The target is an S24 family peptidase from Lactobacillus.

Target sequence: MTRKVTTIRFSGHEMEPEIMPGDTLYIEDNKHVKPGDIVITTTDDEPLVIGHYFKVNRKDVLFPSNPAYGPCILKNGEIERIIGKVIGLARSLRTEDKQHEPN

Starting antibody Fv, with its heavy (H:) and light (L:) chains each numbered sequentially: VH: QVQLVQSGAEVKKPGASVKVSCKASGYTFGPYFINWVRQAPGQGLEWMGWIFPFNGGTNYAQKVQGRVTMTADTSTSTAYMDLRSLRSDDTAVYYCARLEYFDEDEDLSSYGVWGQGTTVTVSS VL: DIVMTQTPLSLSVTPGQPASISCKSSQSLLDSDGYNYLYWYLQKPGQPPQLLIYEASNRASGVPDRFSGSGSGTDFTLKISRVEAEDVGIYYCMQFLSWNITFGQGTKVEIK

The predicted pose of the binder on its target:
Amino acid sequence: MTRKVTTIRFSGHEMEPEIMPGDTLYIEDNKHVKPGDIVITTTDDEPLVIGHYFKVNRKDVLFPSNPAYGPCILKNGEIERIIGKVIGLARSLRTEDKQHEPN
Amino acid sequence: QVQLVQSGAEVKKPGASVKVSCKASGYTFGPYFINWVRQAPGQGLEWMGWIFPFNGGTNYAQKVQGRVTMTADTSTSTAYMDLRSLRSDDTAVYYCARLEYFDEDEDLSSYGVWGQGTTVTVSS
Amino acid sequence: DIVMTQTPLSLSVTPGQPASISCKSSQSLLDSDGYNYLYWYLQKPGQPPQLLIYEASNRASGVPDRFSGSGSGTDFTLKISRVEAEDVGIYYCMQFLSWNITFGQGTKVEIK
């Protein structure tokens, strides 16, 4: 079966240095998670949460790569509502001239 | 066979620091907490905090806030606990431990594995 | 933090007699997943603690069947049906529902 892959430009810091602000993430629409997968989901408390998935002491947990950010313990049933798995990224190495910001 | 092997005993003066090591073997080090627990002479067990070696995330007990730093080196499968500004009431045996239980696969026979303990004595 | 209260703090037992240790938590340890996140440890003299009971009632591997755990929510009990000399030590209950782990004060078990 072919799974849909979408892209999102990541702007957060919680996955540094593994995923940097400005990286493009390739997200597979796949709800079958394995330990270590990078998962993106919505929780009751947060509109967007990303991290490495682990089952810890019976809980589904997302661990950001950046240790300055705490883990997110998923509530009962939240793992079933994941957006998808990050299966790749692209990072521009281009240096661009800054343009005047539009107002 | 899961093992946690700790560094040797330390004698320190008040105001100094101590760094205790905990070398893990027999399992994949990253995705499991290393907890630090201490026991003062004649006293009960006191949890100090944990580190998650996969990302270096930590959680410290309030009693040691600001004085403790826990780190891990995944390349050597070794966790460290650094306690600063030592006081005489920090005299204790310090343990590293895996305290989480995981029974889904029942492949791990090493739940509740503790290091042998490291005696730290703080005296003037 | 979840406060764990053990009673008694000390227990002298004639060999072959039963022993019972109570542990009470300041919050329910029964999570919405149906599990009690309550654990019992034994610390024998000169040794690190060793796990006896996990999730309130399950014996850890290699633990003799004279040890049993029971209870749910806030009230838990460890029973030793016939105390033997090797059972001497300090027994601790521990909660791991909160990732700020807490222990009971310990119960010292001695042989008369």

Nothing here is measured: all structures and effects on binding are computed predictions.

The first variant changes L:tyrosine 37 to glutamate in CDR-L1. Its predicted bond with the target is far weaker than that of the starting design, which remains the template, the best design so far. The tyrosine lies against target Asn57 and Arg58, whereas the variant has no reliable bound pose. A negative charge might seem to suit the arginine, but it probably cannot replace the broad surface of the ring.

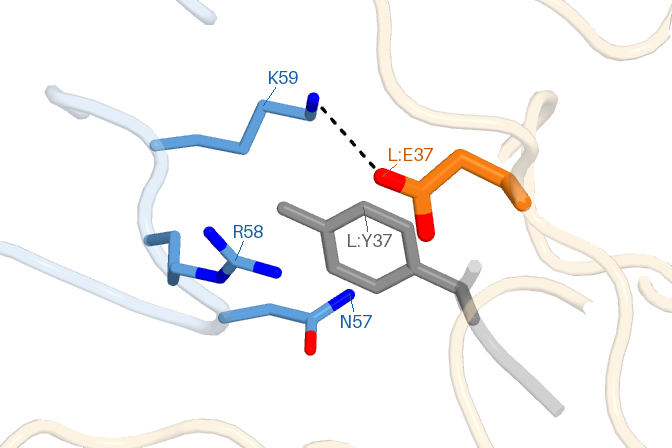
L:tyrosine 37 to glutamate, with the old side chain gray, the new one orange, and target Asn57, Arg58 and Lys59 blue. Only one of the repeated predictions is pictured each time, with dashes for its possible hydrogen bonds; only those that persist from model to model count as bonds in the text.

The next variant combines H:tyrosine 101 to threonine in CDR-H3 with L:aspartate 31 to glutamine in CDR-L1. Put simply, the pair is predicted to make the antibody stick less tightly. In the template, the backbone of H:Tyr101 hydrogen-bonds to target Asn57, and L:Asp31 forms a salt bridge with target Lys59. Neutral glutamine cannot keep that bridge, but with two mutations and an uncertain pose, neither can be singled out.

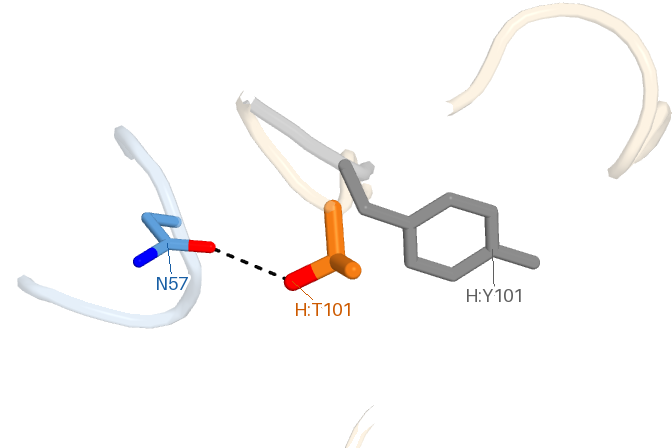
H:tyrosine 101 to threonine, beside target Asn57.

Changing H:phenylalanine 54 to arginine in CDR-H2 likely diminishes binding, according to the model. The phenylalanine rests on His52 and Phe54 in a target strand. The variant cannot be placed with confidence, but a flexible, charged side chain plausibly suits these two rings less well than another ring does.

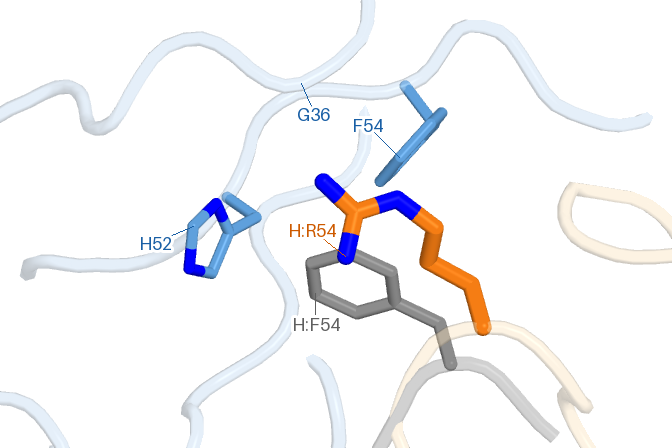
H:phenylalanine 54 to arginine, with target Gly36, His52 and Phe54.

Mutating H:tyrosine 101 to phenylalanine stabilizes the modelled complex, and this variant becomes the template. The mutation removes only a hydroxyl group, and the backbone hydrogen bond to target Asn57 is present before and after. The contacts at this position do not explain the gain.

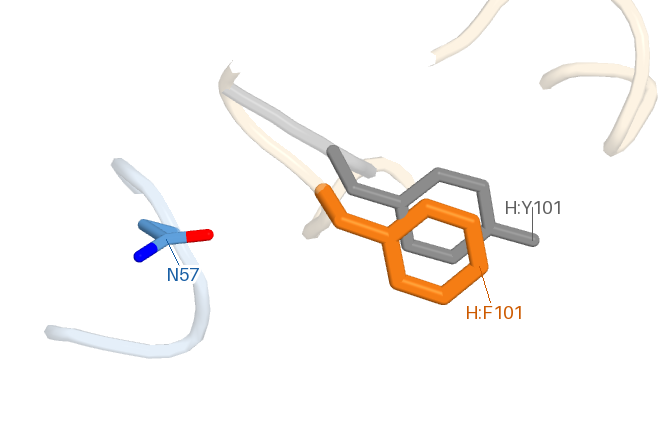
H:tyrosine 101 to phenylalanine, beside target Asn57.

The variant with L:tryptophan 99 to leucine in CDR-L3 is predicted to be a weaker binder than the new template. Tryptophan spans a hydrophobic patch made of target Val56, Val61, Pro71 and Ile73, while leucine reaches only Ile73. In this setting, the smaller side chain seems to leave too much of the patch uncovered.

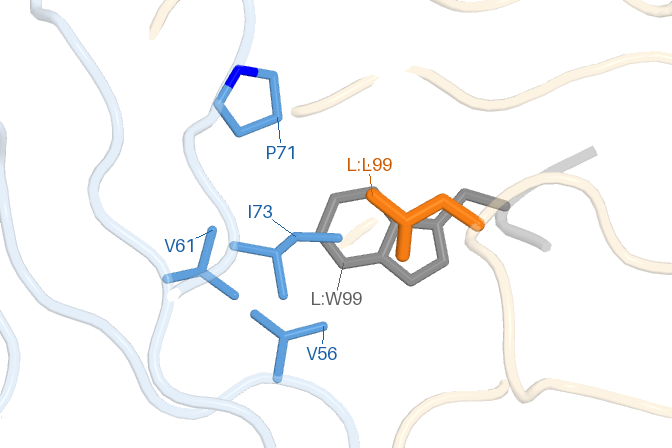
L:tryptophan 99 to leucine, with target Val56, Val61, Pro71 and Ile73.

With H:phenylalanine 102 to leucine in CDR-H3, the computed bond with the target is weaker than in the template. The ring touches target Lys55, Val56 and Arg58, but leucine makes no lasting contact. Both side chains are hydrophobic, so the difference probably lies in the reach and flat shape of the ring.

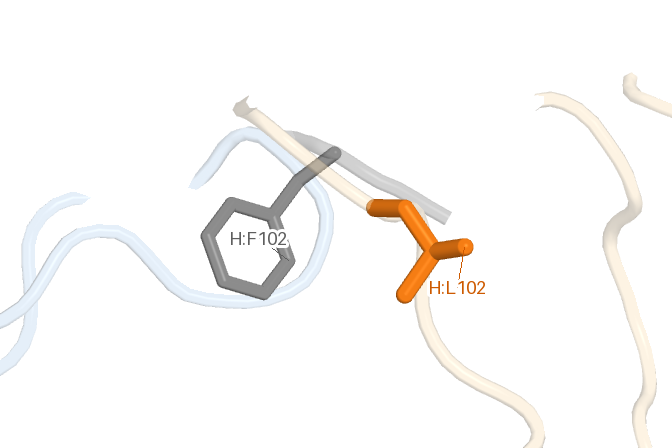
H:phenylalanine 102 to leucine, with the old binder laid onto the new pose and no target residue near enough to draw.

Changing H:glycine 112 to histidine, also in CDR-H3, is expected to make the antibody stick much less tightly. Neither residue keeps in contact with the target, yet target Asn57 loses its packing against H:Glu100 and L:Phe96 and its hydrogen bond to the H:Phe101 backbone. The effect appears indirect: a bulky side chain where there was none may reshape the loop that holds the asparagine.

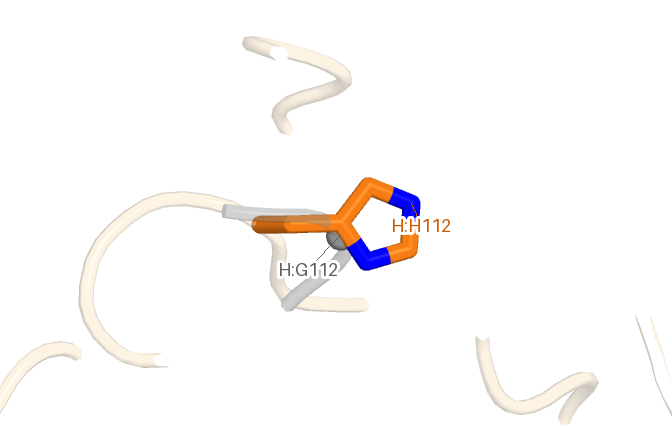
H:glycine 112 to histidine, with no target residue near enough to draw.

From what the model says, L:glutamate 55 to lysine in CDR-L2 likely diminishes binding sharply. The glutamate lies against target Arg58 and forms a salt bridge with it, while the lysine variant yields no dependable pose. Reversing the charge presumably turns an attraction into a repulsion.

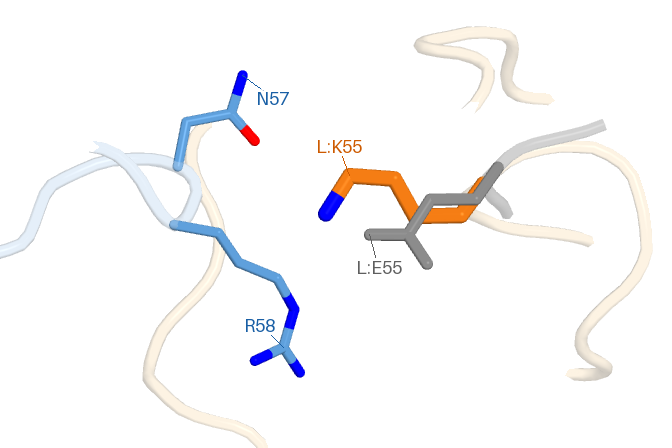
L:glutamate 55 to lysine, with target Asn57 and Arg58.

At the same position, L:glutamate 55 to leucine destabilizes the predicted complex. Leucine still touches target Arg58 but cannot pair with its charge. The arginine gains a salt bridge to L:Asp33 and a hydrogen bond to L:Tyr37, while losing its hydrogen bond to L:Tyr35. These new partners apparently fall short, and the template keeps its glutamate. The order at this position, negative over neutral over positive, suggests that charge is what counts.

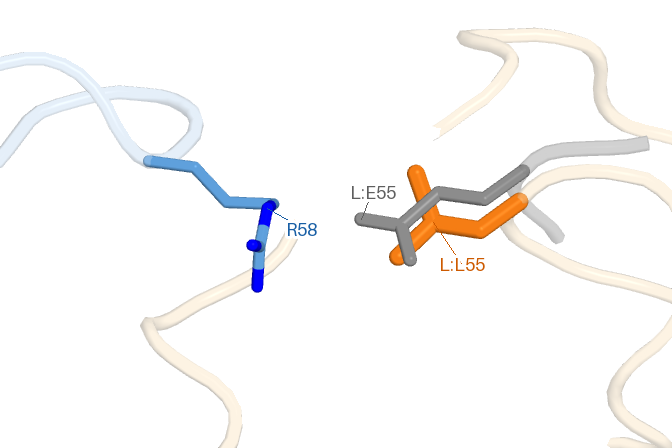
L:glutamate 55 to leucine, beside target Arg58.

The variant pairing H:phenylalanine 33 to leucine in CDR-H1 with L:tryptophan 99 to leucine is predicted to be a stronger binder than the template, and both mutations are carried forward. H:Leu33 touches target Val56, as the phenylalanine does. L:Leu99 keeps target Pro71 and Ile73 but gives up Val56 and Val61. Meanwhile, target Lys59 trades its salt bridge with L:Asp33 for a hydrogen bond to the L:Leu97 backbone.

Because L:Leu99 alone is unfavorable on the same template, adding H:Leu33 is what reverses the result. Two smaller side chains may let the surfaces settle together differently. However, H:Leu33 is not tested alone, so whether it needs L:Leu99 is unknown.

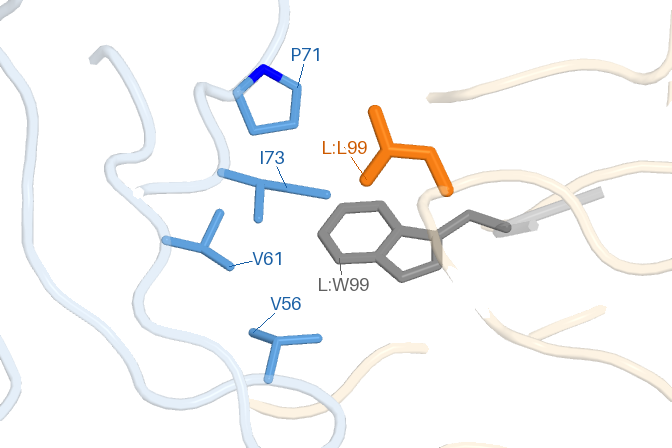
L:tryptophan 99 to leucine in the paired variant, with target Val56, Val61, Pro71 and Ile73.

In the variant with H:leucine 33 to tryptophan, the modelled bond with the target is far weaker than in the template. Leucine sits against target Val56, and with tryptophan no trustworthy pose emerges. Alongside L:Leu99, both aromatic residues tried here fare worse than leucine, which suggests that space is limited.

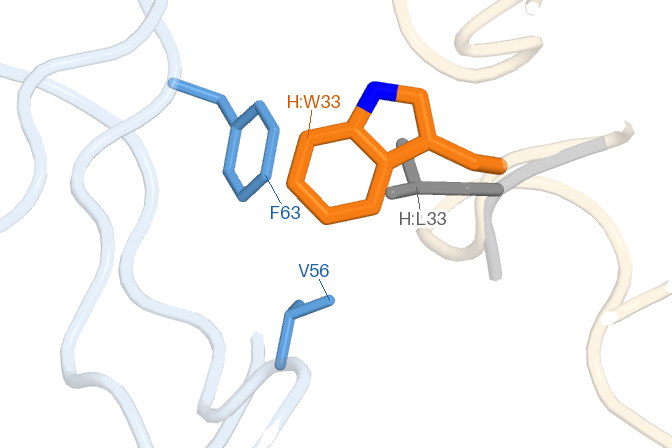
H:leucine 33 to tryptophan, with target Val56 and Phe63.

Changing L:phenylalanine 96 to methionine in CDR-L3 is predicted to leave the antibody sticking about as tightly as before. Methionine preserves both the packing against target Asn57 and the backbone hydrogen bond to it, and L:Leu99 gains contact with target Val56. A flexible nonpolar chain can apparently stand in for the ring, but it brings no clear benefit and is not kept.

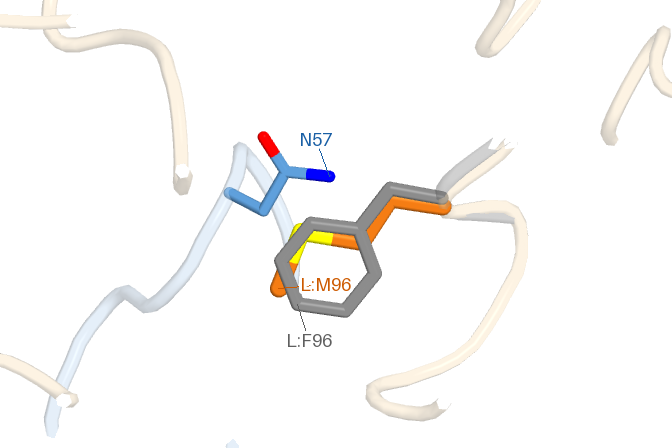
L:phenylalanine 96 to methionine, beside target Asn57.

Another variant joins H:tryptophan 50 to valine in CDR-H2 with H:leucine 99 to proline in CDR-H3. The model indicates that together they likely diminish binding greatly. H:Trp50 rests on target Pro71 and H:Leu99 just grazes target Asn57, while neither replacement maintains a target contact. Although L:Leu99 picks up target Val56, target Asn57 loses its packing with H:Glu100 and its hydrogen bond to the L:Phe96 backbone. The missing indole ring, a loop distorted by proline, or both could be responsible.

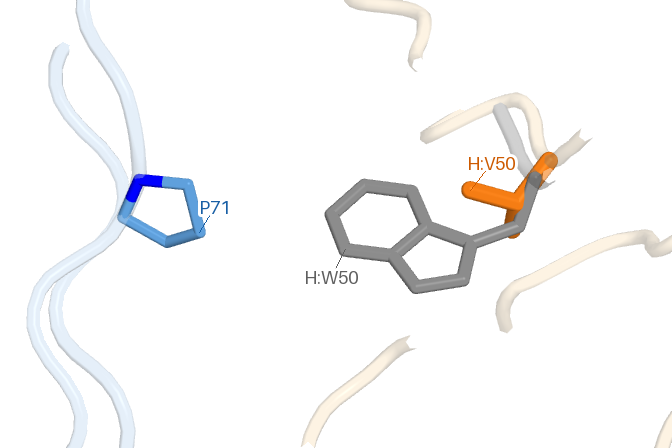
H:tryptophan 50 to valine, beside target Pro71.

Mutating L:phenylalanine 96 to tyrosine stabilizes the computed complex, and the variant becomes the template. The ring still lies against target Asn57, although its backbone hydrogen bond to that residue disappears. H:Glu100 now hydrogen-bonds to the backbone of target Asn57, and L:Leu99 extends its contacts to target Val56 and Val61. The added hydroxyl shows no hydrogen bond of its own to the target, so the benefit may come from a better fit of neighboring residues.

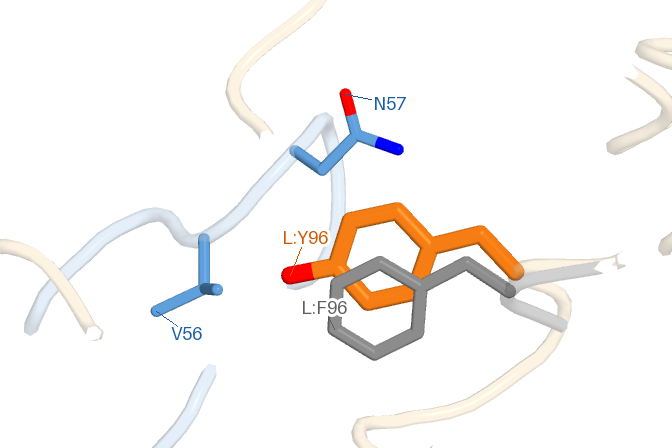
L:phenylalanine 96 to tyrosine, with target Val56 and Asn57.

The variant with H:phenylalanine 54 to aspartate is expected to be a far weaker binder than the template. Where the ring covers target His52 and Phe54, aspartate only brushes the latter. Since arginine is also unfavorable here, this patch seems to call for a broad nonpolar surface rather than a charge of either sign.

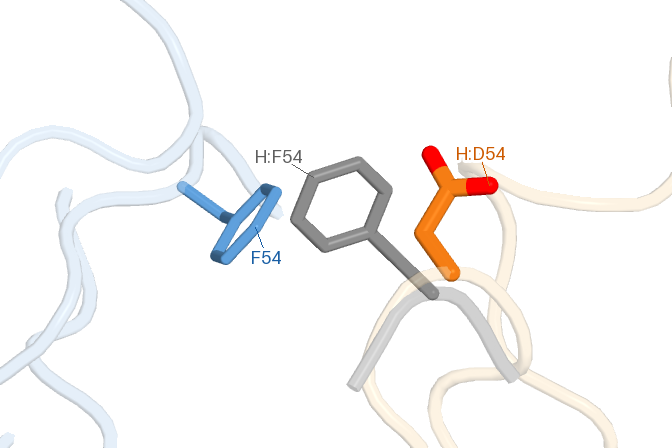
H:phenylalanine 54 to aspartate beside target Phe54, with the old binder laid onto the new pose.

Combining L:serine 32 to tyrosine in CDR-L1 with L:tyrosine 96 to asparagine gives a weaker predicted bond with the target, and neither mutation is kept. Serine hardly reaches target Asn76, whereas L:Tyr32 lies against both Lys75 and Asn76 of the target. L:Asn96 exchanges packing on target Asn57 for a backbone hydrogen bond to it.

Elsewhere, H:Phe101 gains a backbone-to-backbone hydrogen bond with target Asn57, while H:Phe102 and L:Asp31 gain packing on target Val56 and Lys59, respectively. However, H:Leu33 leaves target Val56, L:Tyr37 leaves target Arg58, and H:Glu100 loses its hydrogen bond to target Asn57. The new contacts seem not to repay these central losses, though the effects of the two mutations cannot be separated.

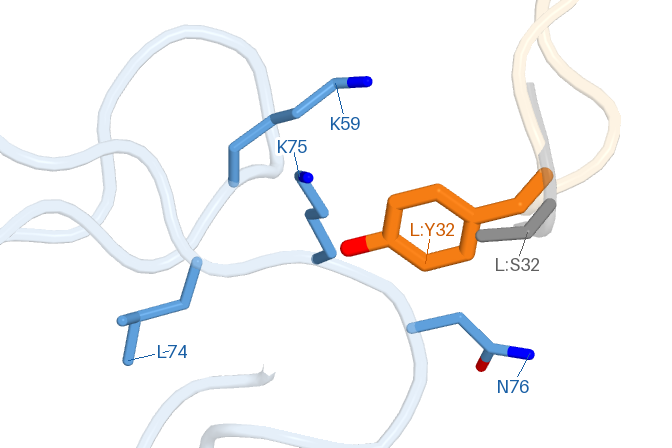
L:serine 32 to tyrosine, with target Lys59, Leu74, Lys75 and Asn76.

The best design overall carries H:phenylalanine 33 to leucine, H:tyrosine 101 to phenylalanine, L:phenylalanine 96 to tyrosine and L:tryptophan 99 to leucine. It is predicted to bind far better than the starting design, and its interface is modelled with confidence.

Final sequence: VH: QVQLVQSGAEVKKPGASVKVSCKASGYTFGPYLINWVRQAPGQGLEWMGWIFPFNGGTNYAQKVQGRVTMTADTSTSTAYMDLRSLRSDDTAVYYCARLEFFDEDEDLSSYGVWGQGTTVTVSS VL: DIVMTQTPLSLSVTPGQPASISCKSSQSLLDSDGYNYLYWYLQKPGQPPQLLIYEASNRASGVPDRFSGSGSGTDFTLKISRVEAEDVGIYYCMQYLSLNITFGQGTKVEIK

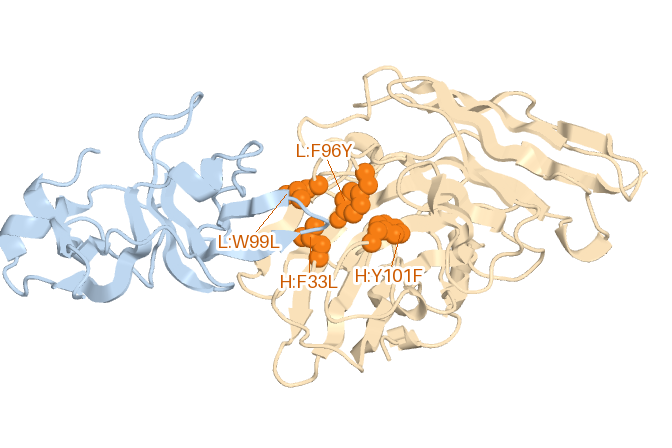
The whole final complex, with the target pale blue, the binder pale orange, and side chains that differ from the start as orange spheres.

Against this target, the predictions favor a binder that closely surrounds the loop of Asn57 and Arg58 and the adjoining Lys59. Target Asn57 takes packing from L:Tyr96 and hydrogen bonds from H:Glu100, L:Tyr39 and the backbone of H:Phe101. Target Arg58 and Lys59 take acidic partners, L:Glu55 and L:Asp31, with the clearer evidence for the glutamate. The rings of L:Tyr35, L:Tyr37 and H:Phe102 flank the arginine.

Around this polar center, the predictions favor nonpolar side chains of suitable size. Aromatic H:Phe52 and H:Phe54 together cover target His52, Phe54 and Phe63, and H:Trp50 meets target Pro71. The smaller H:Leu33 and L:Leu99 together cover target Val56, Val61, Pro71 and Ile73, with L:Leu99 favored only in the company of H:Leu33.

The changes to avoid, by the same predictions, are removing or reversing the charge of L:Glu55, putting charged residues in place of H:Phe54 or an acid in place of L:Tyr37, shrinking H:Phe102, and adding bulk at H:Leu33 or H:Gly112. Even a residue that does not touch the target deserves care if it may shape CDR-H3 around target Asn57.